The target was the enamine deaminase RidA from Sphingobium sp. SCG-1, possibly represented here by a single domain.

Target sequence: MVVHGERLAAAGLTLPLSQAVEANGFVFVSGQLGFLEGRLVDGGIREQTQVAIDNIQAALCEHNLSLRDVVRVGIWLKSPHDFPVFNEVYAKHFGPRFPARATVVSDLMLEDAVVEIDAIAARPQ

The site centered on a helical stretch of the target running from Arg46 to Glu62. Its surface mixed acidic residues (Glu47, Asp54, Glu62) and amides (Gln50, Asn55, Gln57) with small nonpolar side chains (Val51, Ala58, Cys61). A loop carrying Leu36, Glu37, Val41 and Asp42 bordered one side, and the loop from Asn64 to Ser66 followed the helix.

Starting binder, an 87-residue minibinder: DQDDDEKEKHKRRLKMLKKMMEQMEDDLEDFKERKPEDSEDVKKLERLFKKIEKKFKKVKKKDDKGNRKAFLRAVRRFRYAFFKMED

This is the structural model for those sequences.
């Protein structure tokens, strides 16, 4: 197992994934949870969405890209009732030129996680 | 020339980090307008923002992975505290 970053290290797990991988001008960011300092933040959809997006920003920073370069996001929500608040936080970071998006309701691999977000960014030509 | 490429990457990275810091400053100022002058929450956010500024100066001086991670950690701490206080 290889750990890129500290996302789940405090949970006692080393995961076989990279935080981000660049290939052919695209950067693929692994699904991000609302992890701060190796722990899932207290709170619900608002807090966890904000931290997950900040984690995407952190991963993209290592590749000299920003959220403006994101062309695709995948979103997993634990509850459809969280969709409006999720969108409120999301829109502050990704608007007004929004990436392509898929959003689904799904259980998540960690208890108390309510959102997971991945991203694909395209390096400008 | 690879040295020019690294300087351009550094410039782009600093611009991005500065934008994040300016957003946090705006959030702090808006929060202060809504709170009493001696608010403990305001004081906490001010301390967290000063850490962001300190870490930004370190990245500006030496742009390595450790300094970038420290800056981004400071930003995440500020944002988490800010959103908790808005509830």
């Amino acid at each position: 197992m290889v750990v890129h970053g500290e996302r789940l290290a405090a949970a006692g797990l080393t995961l076989p994934l990279s935080q981000a991988v660049e290939a052919n001008g695209f950067v693929f960011v692994s699904g991000q949870l609302g992890f701060l300092e190796g722990r899932l933040v207290d709170g619900g959809i608002r807090e966890q969405t904000q931290v997950a997006i900040d984690n995407i920003q952190a991963a993209l920073c290592e590749h000299n890209l920003s959220l403006r370069d994101v062309v695709r996001v995948g979103i997993w929500l634990k509850s459809p009732h969280d969709f409006p608040v999720f969108n409120e936080v999301y829109a502050k970071h990704f608007g007004p030129r929004f990436p392509a998006r898929a959003t689904v309701v799904s259980d998540l691999m960690l208890e108390d996680a309510v959102v997971e977000i991945d991203a694909i960014a395209a390096r400008p030509q | 020339d690879q040295d020019d490429d690294e300087k351009e990457k550094h410039k782009r990275r600093l611009k991005m980090l500065k934008k994040m810091m300016e957003q946090m400053e705006d959030d702090l100022e808006d929060f202060k307008e809504r709170k009493p002058e001696d608010s403990e929450d305001v004081k906490k956010l001010e301390r967290l923002f000063k850490k962001i500024e300190k870490k930004f100066k370190k990245v500006k001086k030496k742009d390595d992975k450790g300094n970038r991670k420290a800056f981004l950690r400071a930003v995440r701490r500020f944002r988490y505290a800010f959103f908790k206080m808005e509830d």

The binder met the target through its first and third helices, with the third supplying a row of basic and aromatic side chains. All structures and binding changes described here were computed, and none was observed in an experiment. Each variant was built on and compared with the best design so far, called the template. Mutations always refer to the binder.

The first variant was Arg77His/Phe83Asn, both in helix 3. Arg77 had formed a salt bridge with target Glu37, and Phe83 had rested against target Gln50. The pair scored level with the template and was not kept. His77 hydrogen-bonded to Glu37 and also lay against target Leu36, while Asn83 only grazed target Glu47 and Gln50. The hydrogen bond may have stood in for the salt bridge, although opposing effects of the two mutations could not be excluded.

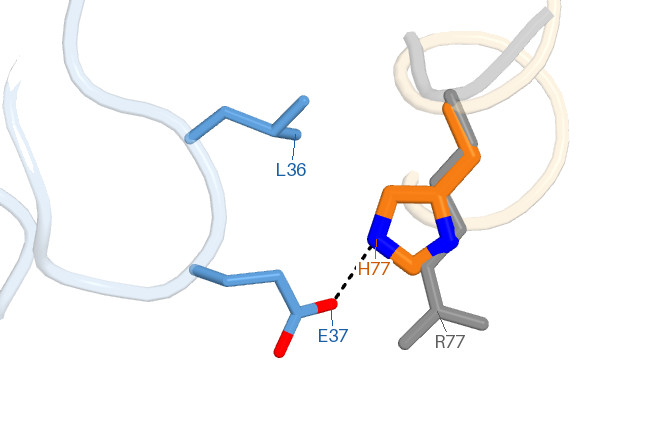
Arg77His beside target Leu36 and Glu37, with the old side chain in gray, the new one in orange and target residues in blue. Dashes in these pictures mark polar contacts in a single prediction; some don't hold up in repeat predictions, and the text doesn't count them.

Lys65Val replaced a helix 3 lysine that leaned on target Glu62. Predicted affinity was essentially unchanged. Val65 hardly reached Glu62, and a salt bridge between binder Arg12 and target Asp69 also disappeared. Neither contact seemed to contribute much, perhaps because exposed charges are already well solvated by water.

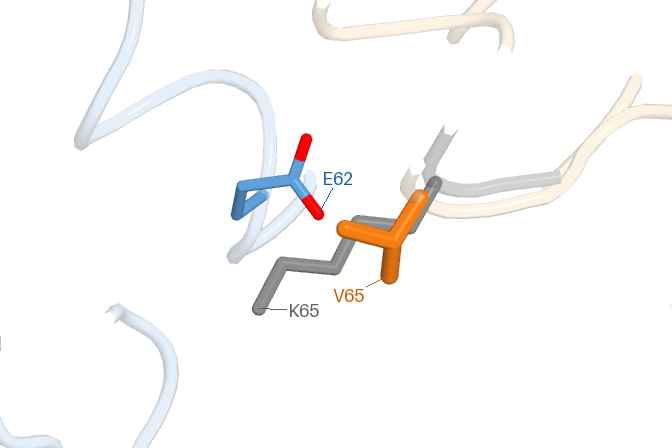
Lys65Val and target Glu62.

Arg73Lys/Tyr80His changed two residues facing the target's side loop. Arg73 had touched Glu37, while Tyr80 had covered Val41 and hydrogen-bonded to the backbone of Asp42. The predicted effect was neutral. Lys73 gained a salt bridge with Glu37, but His80 made only a glancing contact with Asp42. A gain at one position might have offset a loss at the other, or both could have been minor.

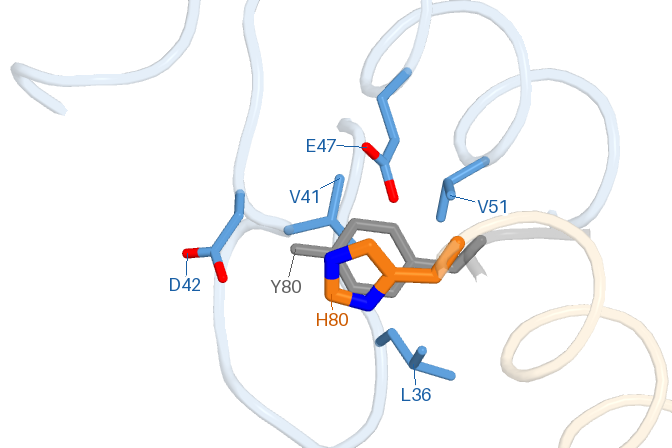
Tyr80His with target Leu36, Val41, Asp42, Glu47 and Val51.

In helix 1, Lys9Gly removed a side chain that lay against target Asn64. This variant scored about the same as the template. Gly9 had no persistent contact with the target, but binder Arg13 now packed against Asn64, possibly making up for the lysine. The starting design remained the template.

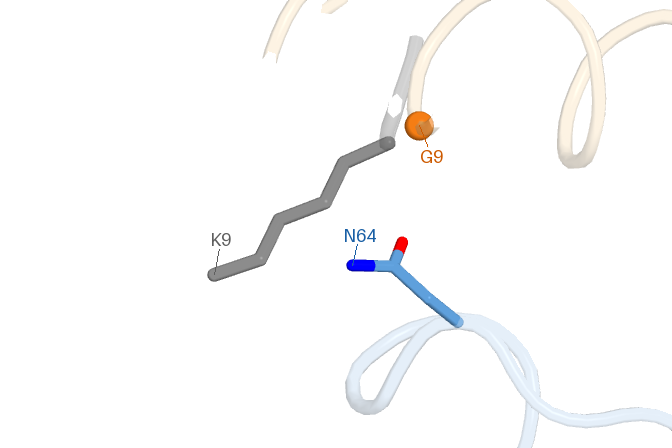
Lys9Gly and target Asn64.

Arg76His altered the middle of the helix 3 face, where the arginine touched target Leu36 and Asp54 and hydrogen-bonded to Asn55. No clear change in affinity was predicted. His76 retained only the Leu36 contact, and binder Leu17 came to rest on target Cys61. Despite its many contacts, the arginine appeared replaceable in this setting.

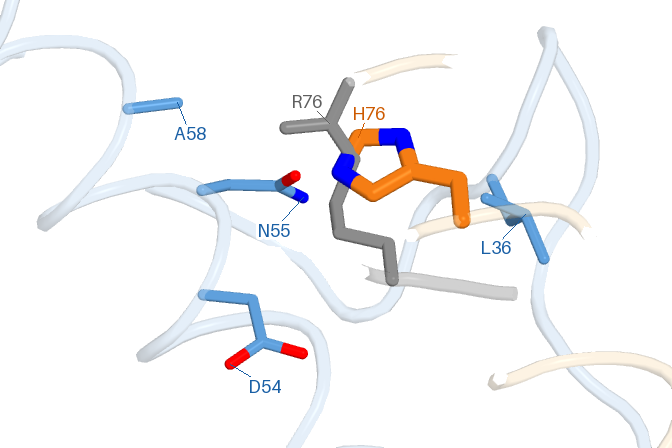
Arg76His among target Leu36, Asp54, Asn55 and Ala58.

One turn along, Arg79Val replaced a residue that packed against target Gln50 and Asp54 and formed a salt bridge with the aspartate. The mutation was computed to be unfavorable and was dropped. The complex could not be modelled with confidence, so no new contacts could be assigned. One plausible reason was that valine, being wholly nonpolar, offered the Asp54 carboxylate neither a countercharge nor a hydrogen bond.

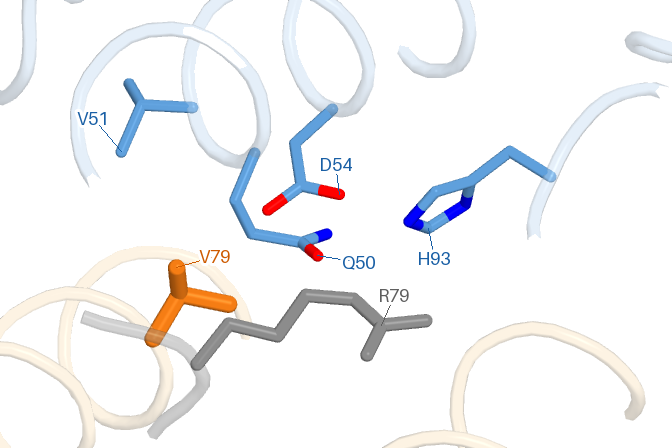
Arg79Val with target Gln50, Val51, Asp54 and His93.

Leu72Phe changed the helix 3 residue that sat on target Ala58 and Cys61. Predicted affinity was much higher, and this variant became the template. Phe72 kept both contacts and extended to target Gln57. Small side chains such as alanine and cysteine leave room on a helix surface, and the broad, flat ring probably covered that patch more fully than leucine had. As the only mutation in the variant, it could be credited with the gain.

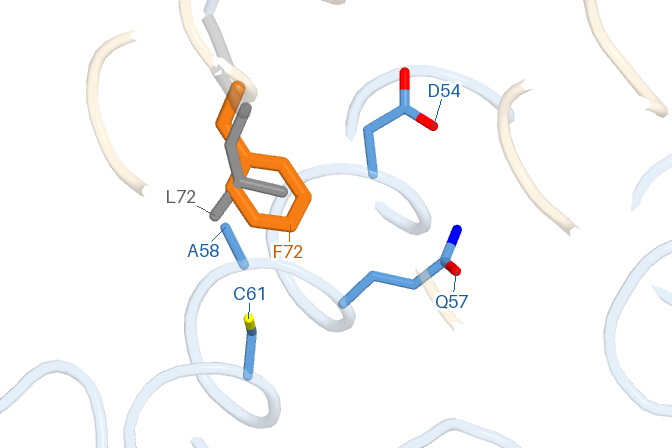
Leu72Phe with target Asp54, Gln57, Ala58 and Cys61.

Lys65Leu/Tyr80Thr came next. In the new template, Lys65 only brushed target Glu6 and Glu62, and Tyr80 lay against target Leu36. The variant scored below the template and was set aside. Leu65 still skimmed Glu62 and Thr80 still touched Leu36, so the contacts explained little. Since valine at 65 had been tolerated, suspicion fell on trading the ring at 80 for a small, β-branched side chain that is less suited to a helix. The two mutations were not separated, however.

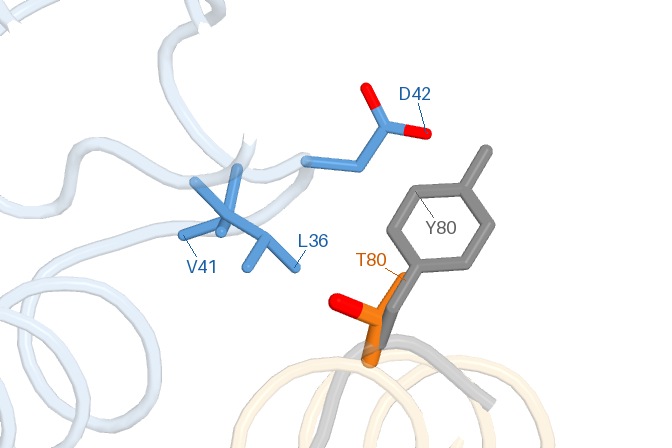
Tyr80Thr near target Leu36, Val41 and Asp42.

Lys9Gly/Phe83Val paired mutations at opposite ends of the interface. Lys9 had packed against target Asn64 and hydrogen-bonded to it through the binder backbone, while Phe83 had lain on target Glu47 and Gln50. The variant was expected to be a much stronger binder, and both mutations were carried forward. Gly9 preserved the backbone hydrogen bond, and Val83 touched target Arg46 as well as Glu47 and Gln50. Nearby, binder Arg79 gained a hydrogen bond to target Gln57 and contact with His93, and binder Tyr80 settled on target Val51.

The smaller side chains may have let helix 3 seat more closely. Lys9Gly alone had been neutral, which hinted at a role for Val83, but that comparison predated Phe72, so the gain could only be assigned to the pair.

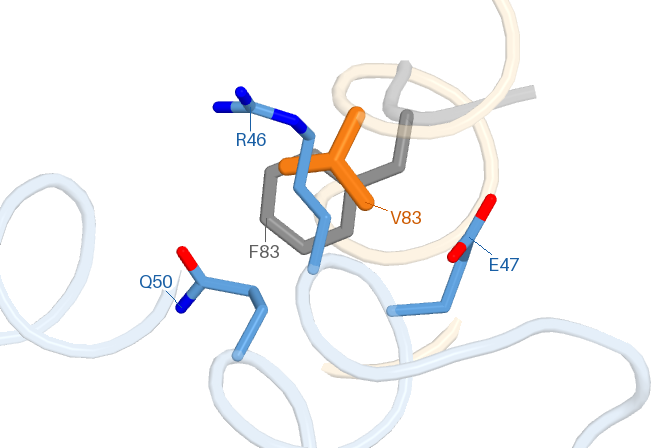
Phe83Val with target Arg46, Glu47 and Gln50, showing the old binder laid onto the new pose.

Phe56Leu lay in helix 2, at a position with no lasting contact with the target. Its predicted effect was negligible. Leu56 likewise stayed clear of the target, and one hydrophobic residue apparently served as well as the other there.

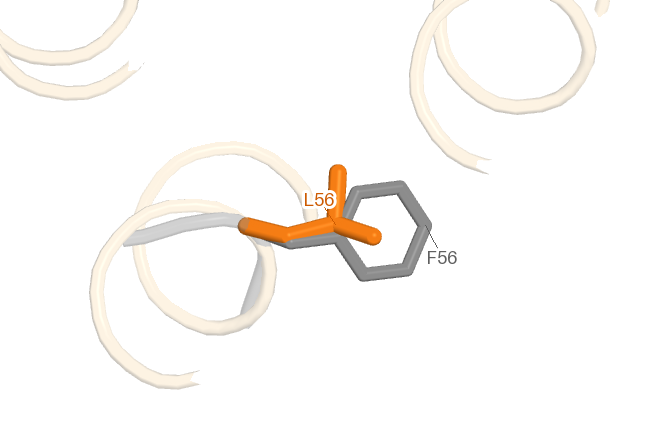
Phe56Leu, with no target residue close enough to be drawn.

In Met16Ile/Asp87Asn, the helix 1 methionine had rested on target Asn64, Leu65 and Ser66, whereas the C-terminal aspartate had no stable partner. The variant scored on a par with the template. Ile16 covered the same loop residues, and Asn87 hydrogen-bonded to target Arg46 and Glu47. Bonds made by an exposed, probably mobile chain end may have been worth little more than the bonds to water they replaced.

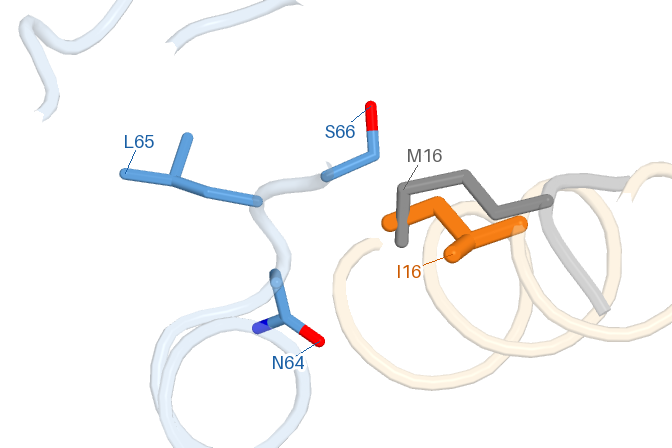
Met16Ile against target Asn64, Leu65 and Ser66.

Lys7Gln/Met16Ile combined the same replacement of the loop-contacting methionine with a change at a helix 1 lysine that did not engage the target. Predicted affinity was neither higher nor lower. Gln7 stayed out of the interface, and Ile16 again lay on target Asn64, Leu65 and Ser66. Together, the two variants suggested that this loop accepted either nonpolar shape.

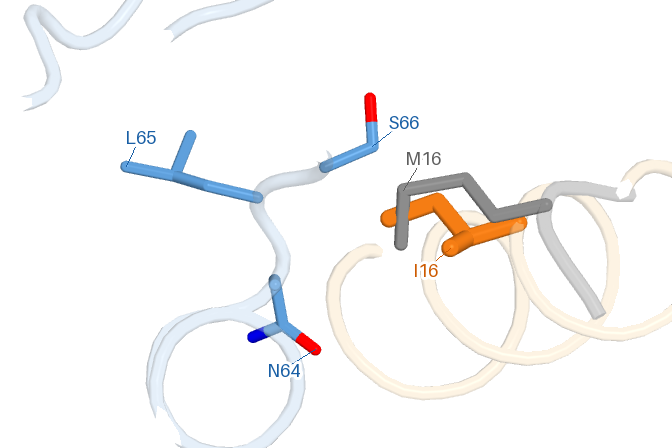
Met16Ile, from the variant also carrying Lys7Gln, with target Asn64, Leu65 and Ser66.

Arg79Thr revisited an arginine that by now touched target Gln50, Asp54 and His93, with a salt bridge to Asp54 and a hydrogen bond to Gln57. The mutation was computed to be neutral. Thr79 lost Gln57 and His93 but stayed against Gln50 and Asp54, hydrogen-bonding to the latter. Threonine is close to valine in shape, so its hydroxyl may explain why it was tolerated where valine was not. The template had also changed since then, and could simply have become more forgiving.

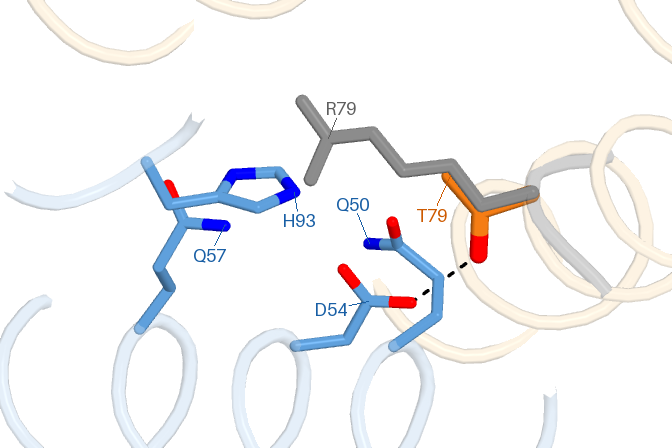
Arg79Thr with target Gln50, Asp54, Gln57 and His93.

Phe72Val replaced the ring spanning target Gln57, Ala58 and Cys61. The predicted effect was strongly negative, and Phe72 was retained. Val72 still touched Ala58 and Cys61 but fell short of Gln57. Binder Arg13 lost its packing and backbone hydrogen bond with target Cys61, and binder Arg79 lost its bond to Gln57. New contacts from binder Lys65, Arg76 and Tyr80 to target Glu62, Phe35 and Leu36, respectively, evidently did not compensate. With phenylalanine outscoring both leucine and valine, the large ring appeared to fill this patch and help position both binder helices.

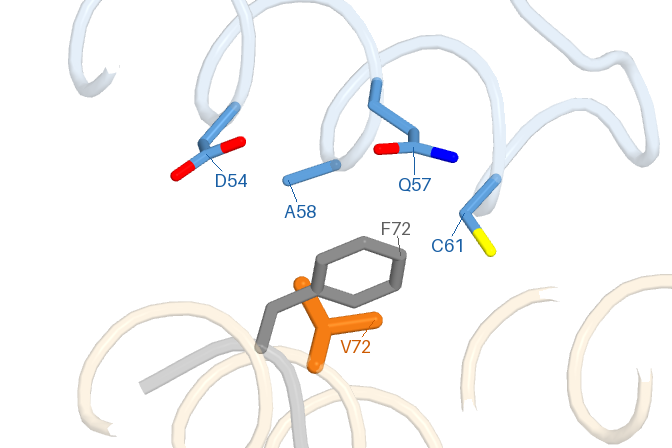
Phe72Val with target Asp54, Gln57, Ala58 and Cys61.

Lys19Gln/Arg79Thr changed a helix 1 lysine lying near the like charge of target Arg68, along with the arginine that engaged target Gln50, Asp54, Gln57 and His93. Predicted affinity stayed about where it was. Gln19 made no regular contact, Thr79 again hydrogen-bonded to Asp54, and binder Lys84 touched target Glu47. Because Arg79Thr alone had been neutral, any repulsion relieved at position 19 was probably weak.

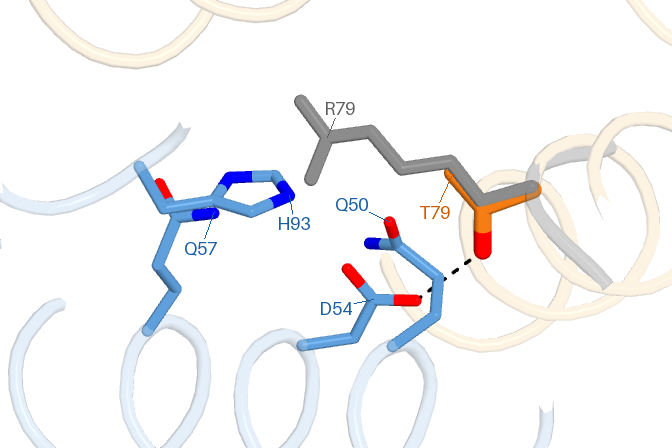
Arg79Thr, from the variant also carrying Lys19Gln, with target Gln50, Asp54, Gln57 and His93.

Lys55Gln/Phe56Leu altered neighboring helix 2 residues, neither of which engaged the target. The variant was expected to bind about as well as the template. Both replacements remained outside the interface, consistent with this part of the helix serving mainly as scaffold.

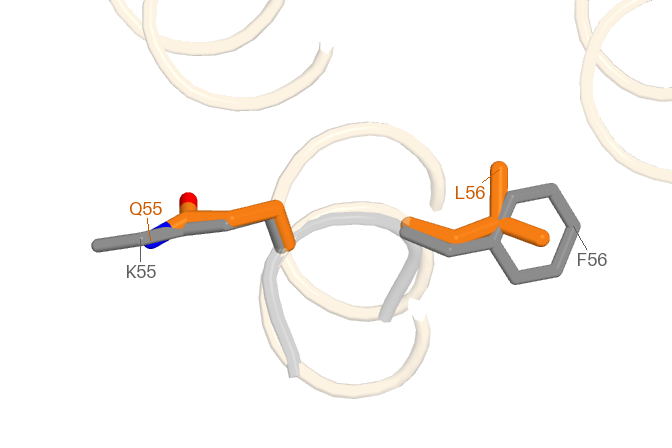
Lys55Gln/Phe56Leu, with no target residue near enough to be drawn.

Lys69Ala truncated a helix 3 lysine that formed a salt bridge with target Glu6. It scored much like the template. Ala69 no longer reached the target, suggesting that this peripheral ion pair had added little.

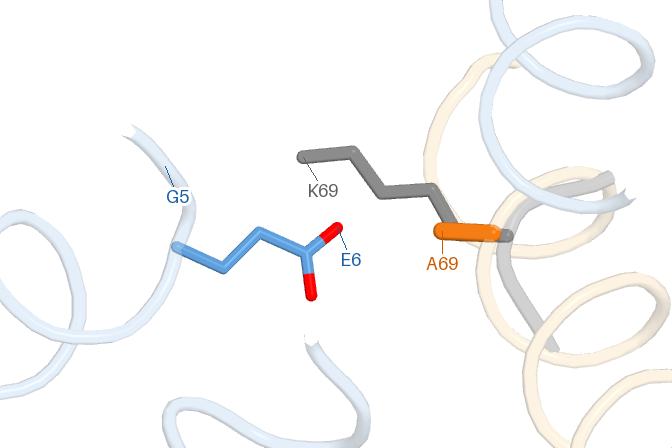
Lys69Ala near target Gly5 and Glu6.

Asp87Asn, on its own, changed the terminal residue, which had no consistent target contact in the template. The computed effect was neither favorable nor unfavorable. Asn87 hydrogen-bonded to target Arg46, and, as before, an added bond at the chain end seemed to count for little.

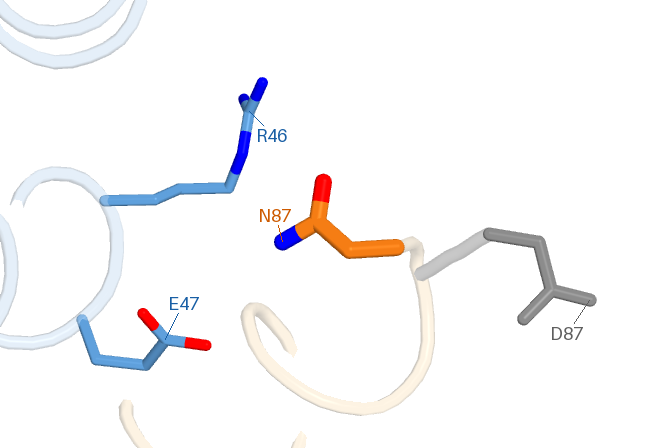
Asp87Asn with target Arg46 and Glu47.

The best design overall was the starting binder with Lys9Gly/Leu72Phe/Phe83Val. Its predicted affinity was far higher than at the start, and its interface was modelled with confidence.

Final binder: DQDDDEKEGHKRRLKMLKKMMEQMEDDLEDFKERKPEDSEDVKKLERLFKKIEKKFKKVKKKDDKGNRKAFFRAVRRFRYAFVKMED

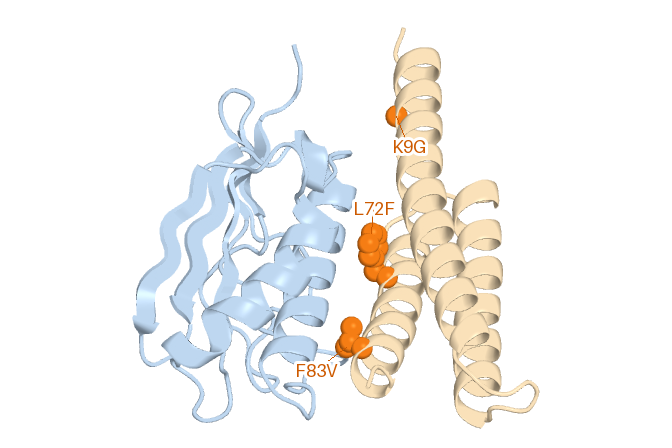
The whole final complex, with the target in pale blue, the binder in pale orange and side chains that differ from the start as orange spheres.

The predictions favored, above all, a large aromatic side chain at binder position 72, lying across target Gln57, Ala58 and Cys61. They also favored small residues at the two ends of the interface, taken as a pair: Gly9 beside target Asn64, and Val83 against target Arg46, Glu47 and Gln50. Between positions 72 and 83, a side chain at 79 able to bond with target Asp54 was preferred, whether arginine or threonine. On weaker evidence, so was a ring at 80, where tyrosine lay on target Val41 and Val51. In helix 1, Arg13 held the backbone of target Cys61, though it was never mutated, and either methionine or isoleucine suited position 16.

The choices to avoid, by these predictions, were a smaller aliphatic residue at 72, valine at 79, and the combination of Leu65 with Thr80. Changes to peripheral charges, added hydrogen bonds at the C-terminus and the helix 2 mutations left predicted affinity about the same. Close fit along the target's helix appeared to matter more than additional polar contacts around its edge.